# Designing a minibinder for a putative quinol monooxygenase from Asaia

How can a small protein cover a surface where oily and charged groups sit side by side? On this putative quinol monooxygenase from Asaia, the site mixes leucines and aromatic rings with acidic side chains and lysines. A binder has to bury nonpolar surface without stranding polar groups away from water. All structures and binding outcomes here come from computation, not measurement.

Target sequence: MRKRSDSGPSPKRRIFLSAKSCVSAIVTVADDHHSACCTLLRDIAVLARQDAGCLRFVVYEDRENRGRFAINEEWEDEVSLQHHLETDHVLKVFDEIGKLGGKIENMWCAIVE

Starting binder: SRQEEILESILEKLAQNPDPDEPSRGSLGRALMALNIAESLVKANPDSERYKRLAEEVAEIVKEVKAKQ

Predicted starting complex, target first:
């Protein structure tokens, strides 16, 4: 007789136990750096989606302001987000955007339900 | 807060001597990450003089790092 049992996840509490960590970011570079920034953001999106706990990572460019990008992220928890922020590829993106003279603004968000 | 813990970790790494082979590599990225987090803390806590002062300090670090690039 084979026994294989593992408790399912506990029911989540309304705010803490289901507290996904969300980030909404704006990245802005000068118009002539638009193409380079787009490449950087496309590349980080691919890598971020492979980071443990990434639920969503989407990049948009502002149609009215070339070189202005919105990034919307969703992570399983704060630990997953912290590990993502500590990766070399995130550090590299910040470094490269900084070399382009760009600005990065984050909002650390909760989902409005 | 988790944001504050991440910021402290980044600032500790900035304060350490960089790799002798690449003394400025990563410093701009770390400084910008620190500024990003510090500004978010100020926005979330507009009455906090501590966070406001921290963000001003980090902004000066960013200027210093850019001057060395």

The binder has 69 residues and carries all the mutations; residues numbered 78 or higher belong to the target. Initially, binder helix 1 meets E78, Q82, L85 and W108, while helix 2 runs across L91, F94 and D95 toward N106 and W108. Each variant is built from and compared with the parent sequence, the best design so far.

## Helix 1 and its surroundings

Is R2H+L28I favourable or unfavourable for binding?

Result: Unfavourable, as predicted. H2 hydrogen-bonds to E78 but loses arginine's bond to Q82. In helix 2, I28 rests on D95 instead of G98 and K99, and G29 loses its backbone hydrogen bond to D95. Either mutation could be responsible.

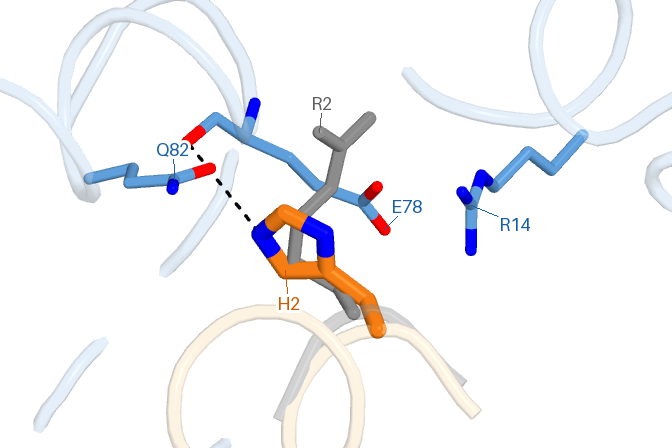
R2H near target R14, E78 and Q82, with the old binder overlaid on the new pose; the old side chain is gray, the new orange and target residues blue. These views use one predicted model apiece and draw its polar contacts as dashes; the description keeps to bonds found in a majority of the models.

R2I+S9R: keep or toss?

Result: Keep; predicted binding improves. I2 still lies against E78 and trades the Q82 hydrogen bond for packing. S9 had no steady partner, whereas the long, positive R9 forms a salt bridge with E86. Both mutations enter the parent sequence.

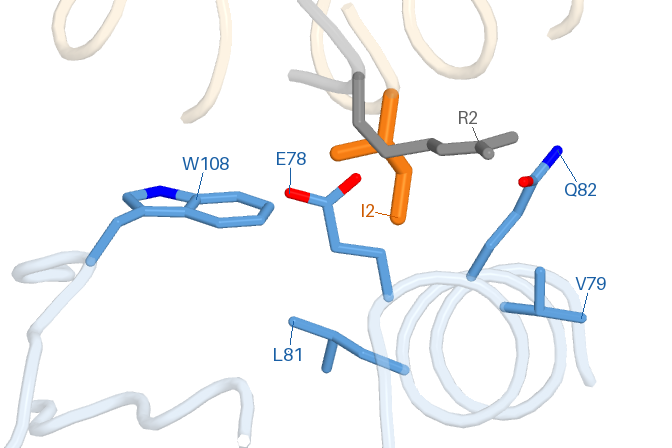
R2I beside target E78, L81 and Q82.

Does Q3F do anything to binding?

Result: Yes, it strengthens predicted binding and is carried forward. Both side chains touch W108, but an aromatic ring probably suits the flat indole better than an amide does. Nearby, I2 now reaches L81 and E5 hydrogen-bonds to Q82.

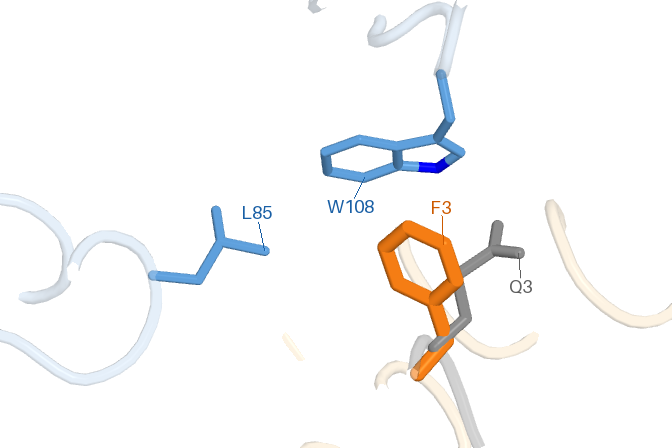
Q3F beside target L85 and W108.

Is I2L+S27R an upgrade?

Result: No, a predicted downgrade. Leucine branches differently from isoleucine and misses L81. R27, like serine, only grazes D95 despite its opposite charge. The E5–Q82 and N36–N106 hydrogen bonds also disappear.

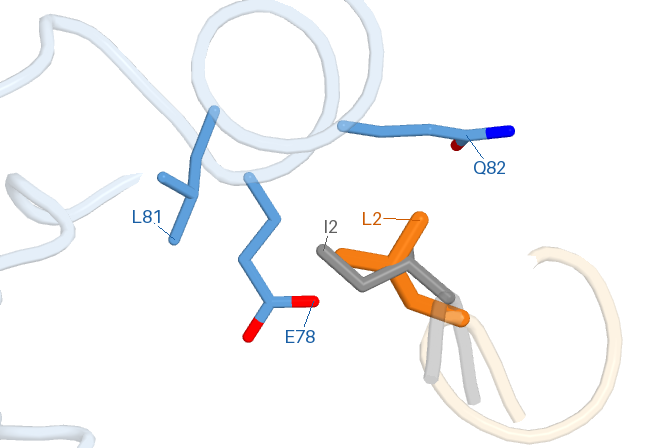
I2L beside target E78, L81 and Q82.

## Helix 2, the preceding loop and the W108 patch

Is E5H+L32F favourable or unfavourable?

Result: Strongly unfavourable in the model. L32 only brushed F94 and G98, while F32 packs against both, plus I97 and I104. However, H5 loses the Q82 hydrogen bond, and I2 leaves L81 and Q82. More contact in one place need not improve the whole interface.

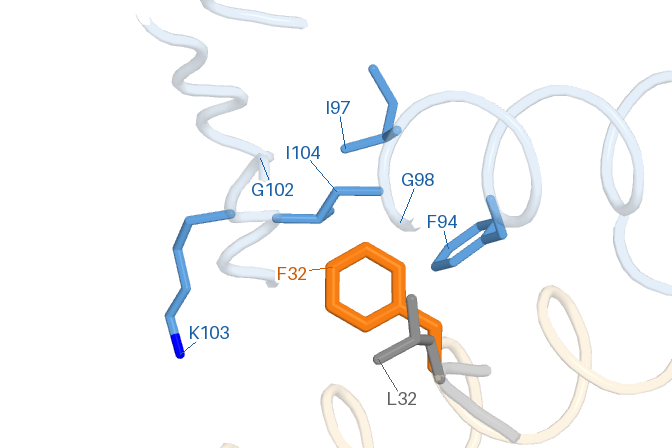
L32F among target F94, I97, G98 and I104.

Keep or toss F3Q+R30K?

Result: Toss; computed binding worsens. Q3 still touches W108, and K30 lies on L91 as arginine did. The I2–L81 and E5–Q82 contacts that arrived with F3 vanish, suggesting the ring helps seat helix 1, though R30K may share the cost.

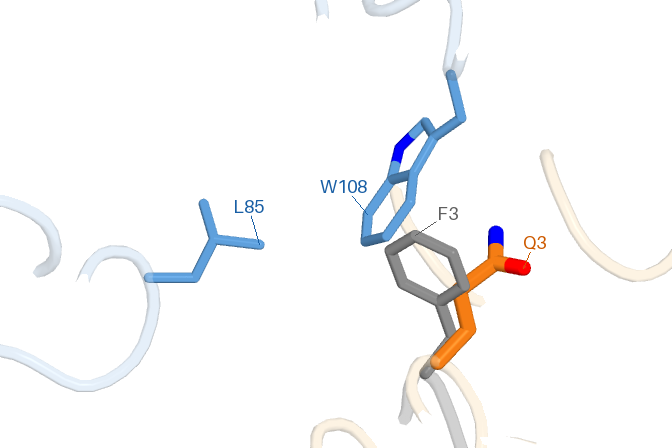
F3Q beside target L85 and W108.

Does G26N affect binding?

Result: Yes, it is predicted to strengthen it, and joins the parent sequence. This loop glycine hardly reached L91 or D95; asparagine nestles against both and K92, and the backbone of L28 gains a hydrogen bond to D95. A neutral amide plausibly suits these mixed charges, outweighing the lost M33–V90 and N36–F94 contacts.

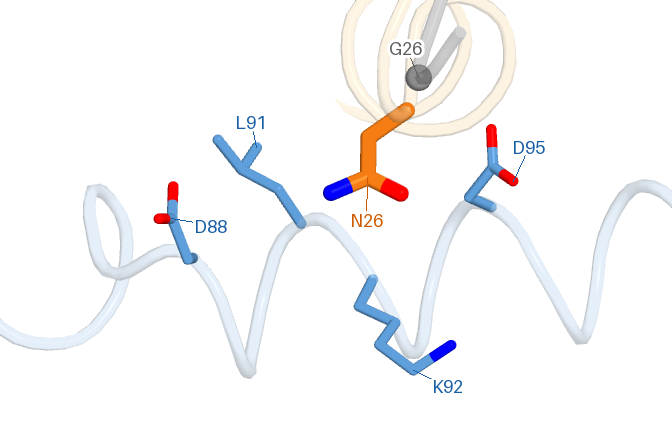
G26N beside target L91, K92 and D95.

Would F3V be an upgrade?

Result: No, a large predicted downgrade. Valine still touches W108, which I37 now also contacts, but the I2–L81, I6–E86 and N26–D95 contacts go. Being hydrophobic seems insufficient here; the broad ring probably matters.

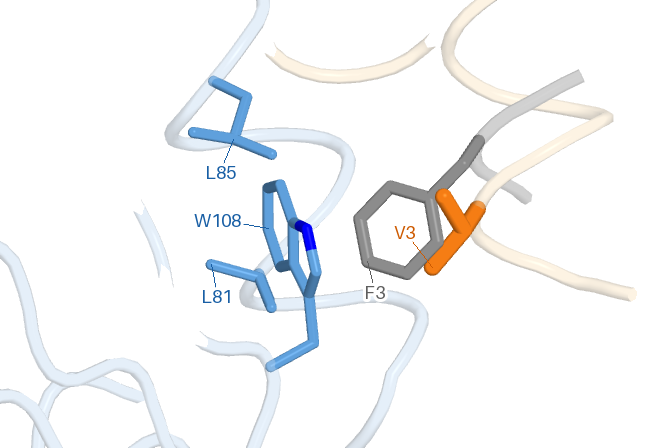
F3V near target L81, L85 and W108.

Is R25K+L32Y favourable or unfavourable?

Result: Markedly unfavourable, by prediction. Neither residue at loop position 25 has a steady partner. Y32 presses on G98, which leucine only skimmed, while I2 loses L81 and I6 loses L85 and E86. Bulk here may shift helix 1, although neither aromatic substitution was tested alone.

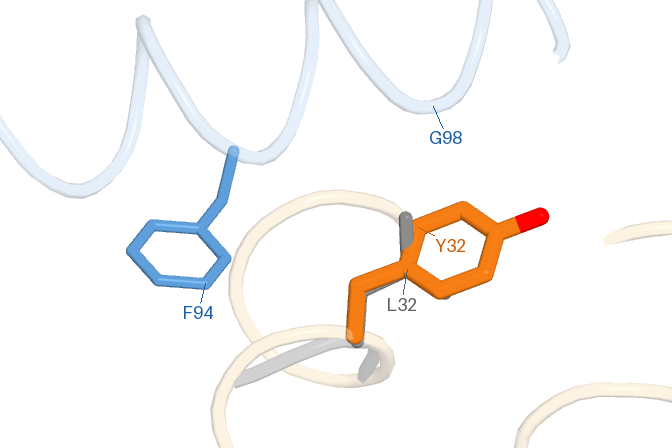
L32Y beside target F94 and G98.

L32E: keep or toss?

Result: Toss; modelled binding falls sharply. Glutamate touches F94 and G98 as lightly as leucine did, so its direct contacts explain little. A charge may be costly beside this nonpolar patch, and I2, I6 and N26 each lose a partner.

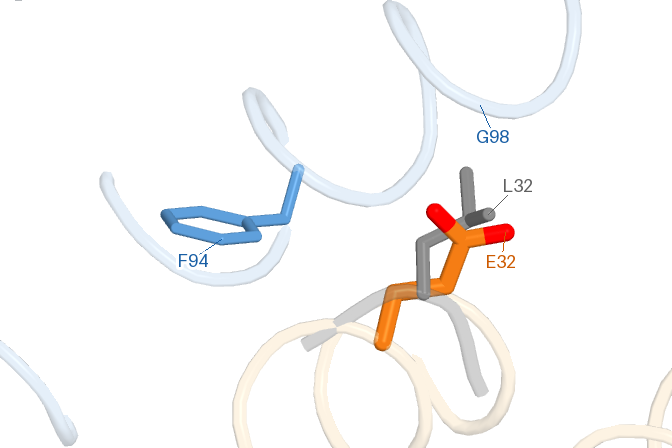
L32E beside target F94 and G98.

## Charge and shape along the target's helices

Does F3D+E5R change binding?

Result: Yes, it greatly weakens predicted binding. R5 swaps the Q82 hydrogen bond for a salt bridge with E78, but D3 puts a carboxylate against W108, and N26 loses K92 and D95. Losing the ring is a likely cause, given the other position 3 variants.

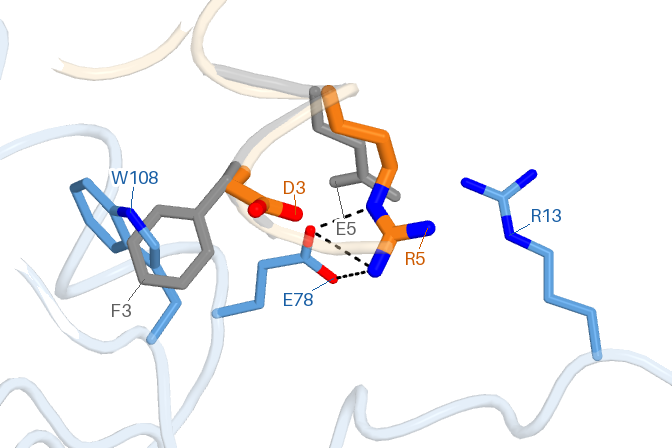
F3D+E5R near target R13, E78 and W108, with the old binder overlaid on the new pose.

Is L28E an upgrade?

Result: No, a steep computed downgrade. E28 retains G98 and the backbone bond to D95 but loses K99, forming no salt bridge. Leucine presumably suits the lysine's hydrocarbon stem, whereas an acid may be repelled by D95. Helix 1 also loses packing.

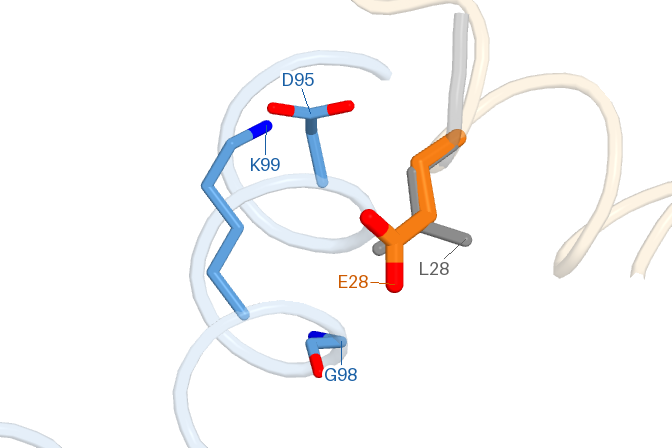
L28E beside target D95, G98 and K99.

Is M33L favourable or unfavourable?

Result: Predicted to be unfavourable. In helix 2, methionine spans L85, L91 and F94, while leucine reaches only F94. A long, flexible side chain appears to fit this hydrophobic patch better.

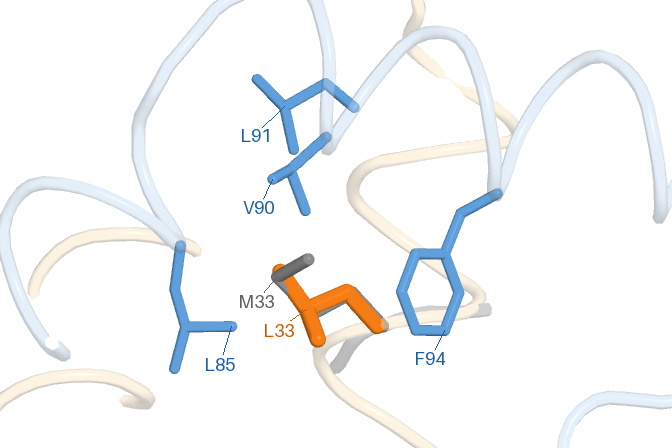
M33L among target L85, V90, L91 and F94.

Keep or toss I2R?

Result: Toss; expected binding drops. Arginine makes a salt bridge with E78 and a hydrogen bond to Q82, yet gives up L81, while I6 loses L85. This single reversion supports isoleucine and suggests that nonpolar packing is worth more here than those polar bonds.

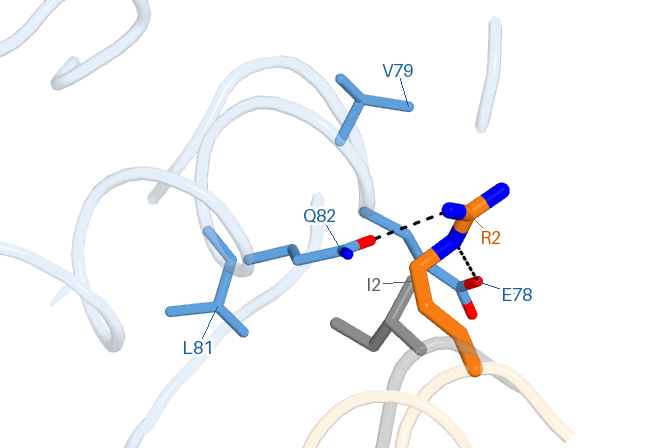
I2R beside target E78, L81 and Q82.

Does N26D do anything to binding?

Result: Yes, it weakens it in the model. Aspartate resembles asparagine in size but loses K92 and scarcely meets L91 or D95, and the L28–D95 backbone bond goes. Repulsion from the target's D88 and D95 is a plausible reason.

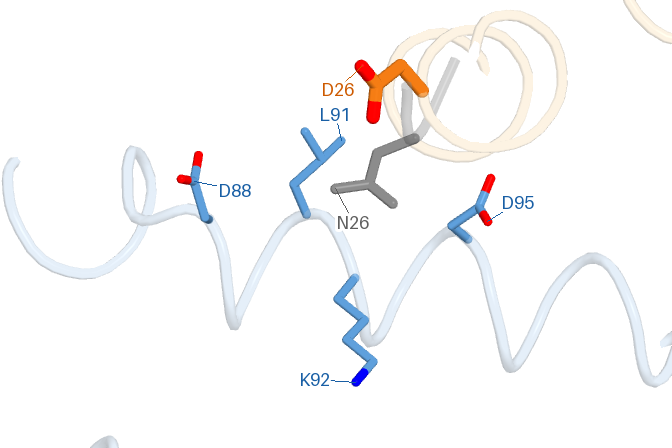
N26D near target D88, L91, K92 and D95.

Is E5G+S27D an upgrade?

Result: Yes, a predicted upgrade, and both mutations are retained. G5 gives up the Q82 hydrogen bond, and D27 grazes D95 just as serine did, so the contacts do not explain the gain. Removing an acid near E78 might help, as might an aspartate stabilising the start of helix 2, but neither is isolated.

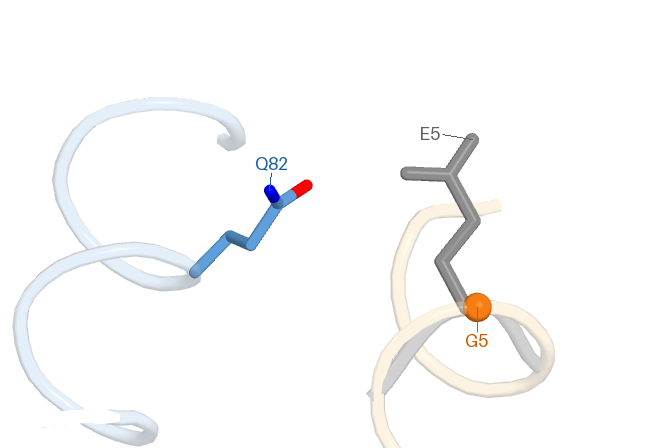
E5G near target Q82.

Is R9I+N26I favourable or unfavourable?

Result: Highly unfavourable, as computed. I9 cannot form arginine's salt bridge with E86, and I26 holds none of asparagine's contacts with L91, K92 and D95. Both positions may need polar side chains, though their effects cannot be separated here.

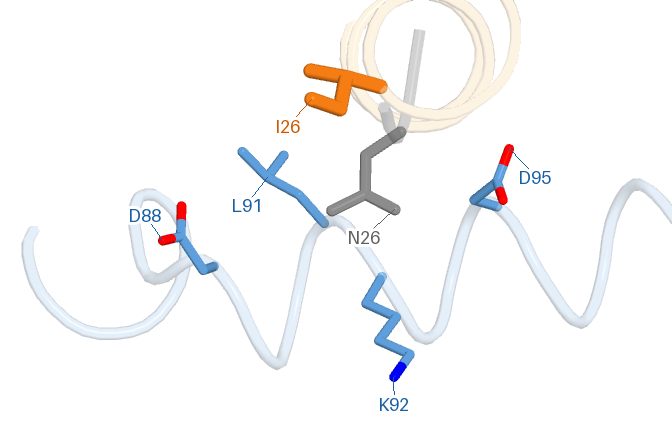
N26I near target D88, L91, K92 and D95.

L28Q+I37E: keep or toss?

Result: Toss; predicted binding is far worse. The parent sequence has L28 against G98 and K99, and I37 just touching W108. With both made polar, the model cannot place the binder reliably, so no new contacts can be trusted.

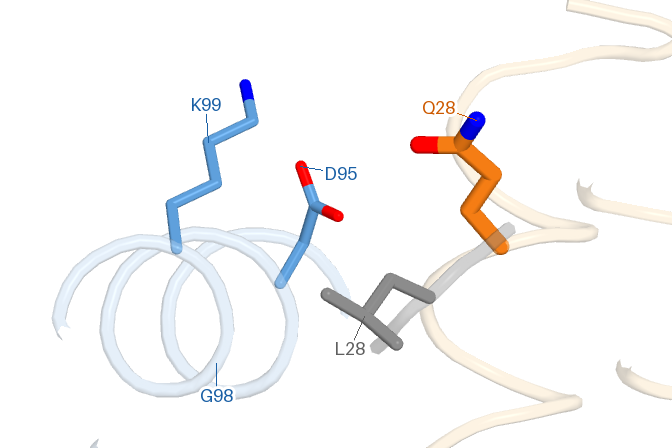
L28Q near target D95, G98 and K99.

Does R30Q+M33F affect binding?

Result: Yes, it weakens modelled binding considerably. Q30 stays on L91, as arginine did. F33 keeps L85 and F94 but exchanges L91 for V90, and the N26–K92 contact and L28–D95 backbone bond disappear. The rigid ring may fit less well than methionine, although R30Q could contribute.

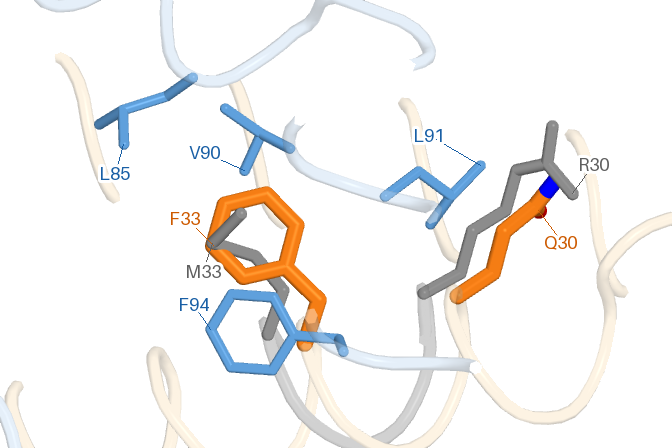
R30Q+M33F among target L85, V90, L91 and F94.

## What this target wants from a binder

The best design carries R2I+Q3F+E5G+S9R+G26N+S27D. It is predicted to bind far better than the start, with a confidently modelled interface.

Final binder: SIFEGILERILEKLAQNPDPDEPSRNDLGRALMALNIAESLVKANPDSERYKRLAEEVAEIVKEVKAKQ

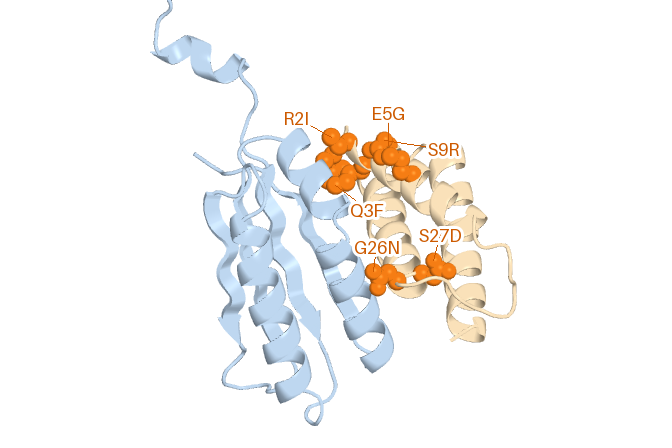
The final complex, with the target pale blue, the binder pale orange and side chains that differ from the start as orange spheres.

In helix 1, the predictions favour isoleucine at position 2 against L81 and an aromatic ring at position 3 against W108. I6 covers Q82, L85 and E86, and R9 pairs with E86, although R9 was never tested alone. In the loop, they favour neutral, polar N26 beside L91, K92 and D95.

In helix 2, they favour leucine at 28 over G98 and K99, leucine at 32 beside F94, and flexible methionine at 33 across L85, L91 and F94. R30 rests on L91. Hydrogen bonds complete the interface, running from the backbones of L28 and G29 to D95, from N36 to N106 and the I104 backbone, and from S40 to W108. G5 and D27 are supported only as a pair.

The predictions argue against acids at 26, 28 and 32, against giving up the ring at 3, and against trading the packing at 2 for a salt bridge. More tentatively, since they came with other mutations, they also discourage aromatic rings at 32 and 33.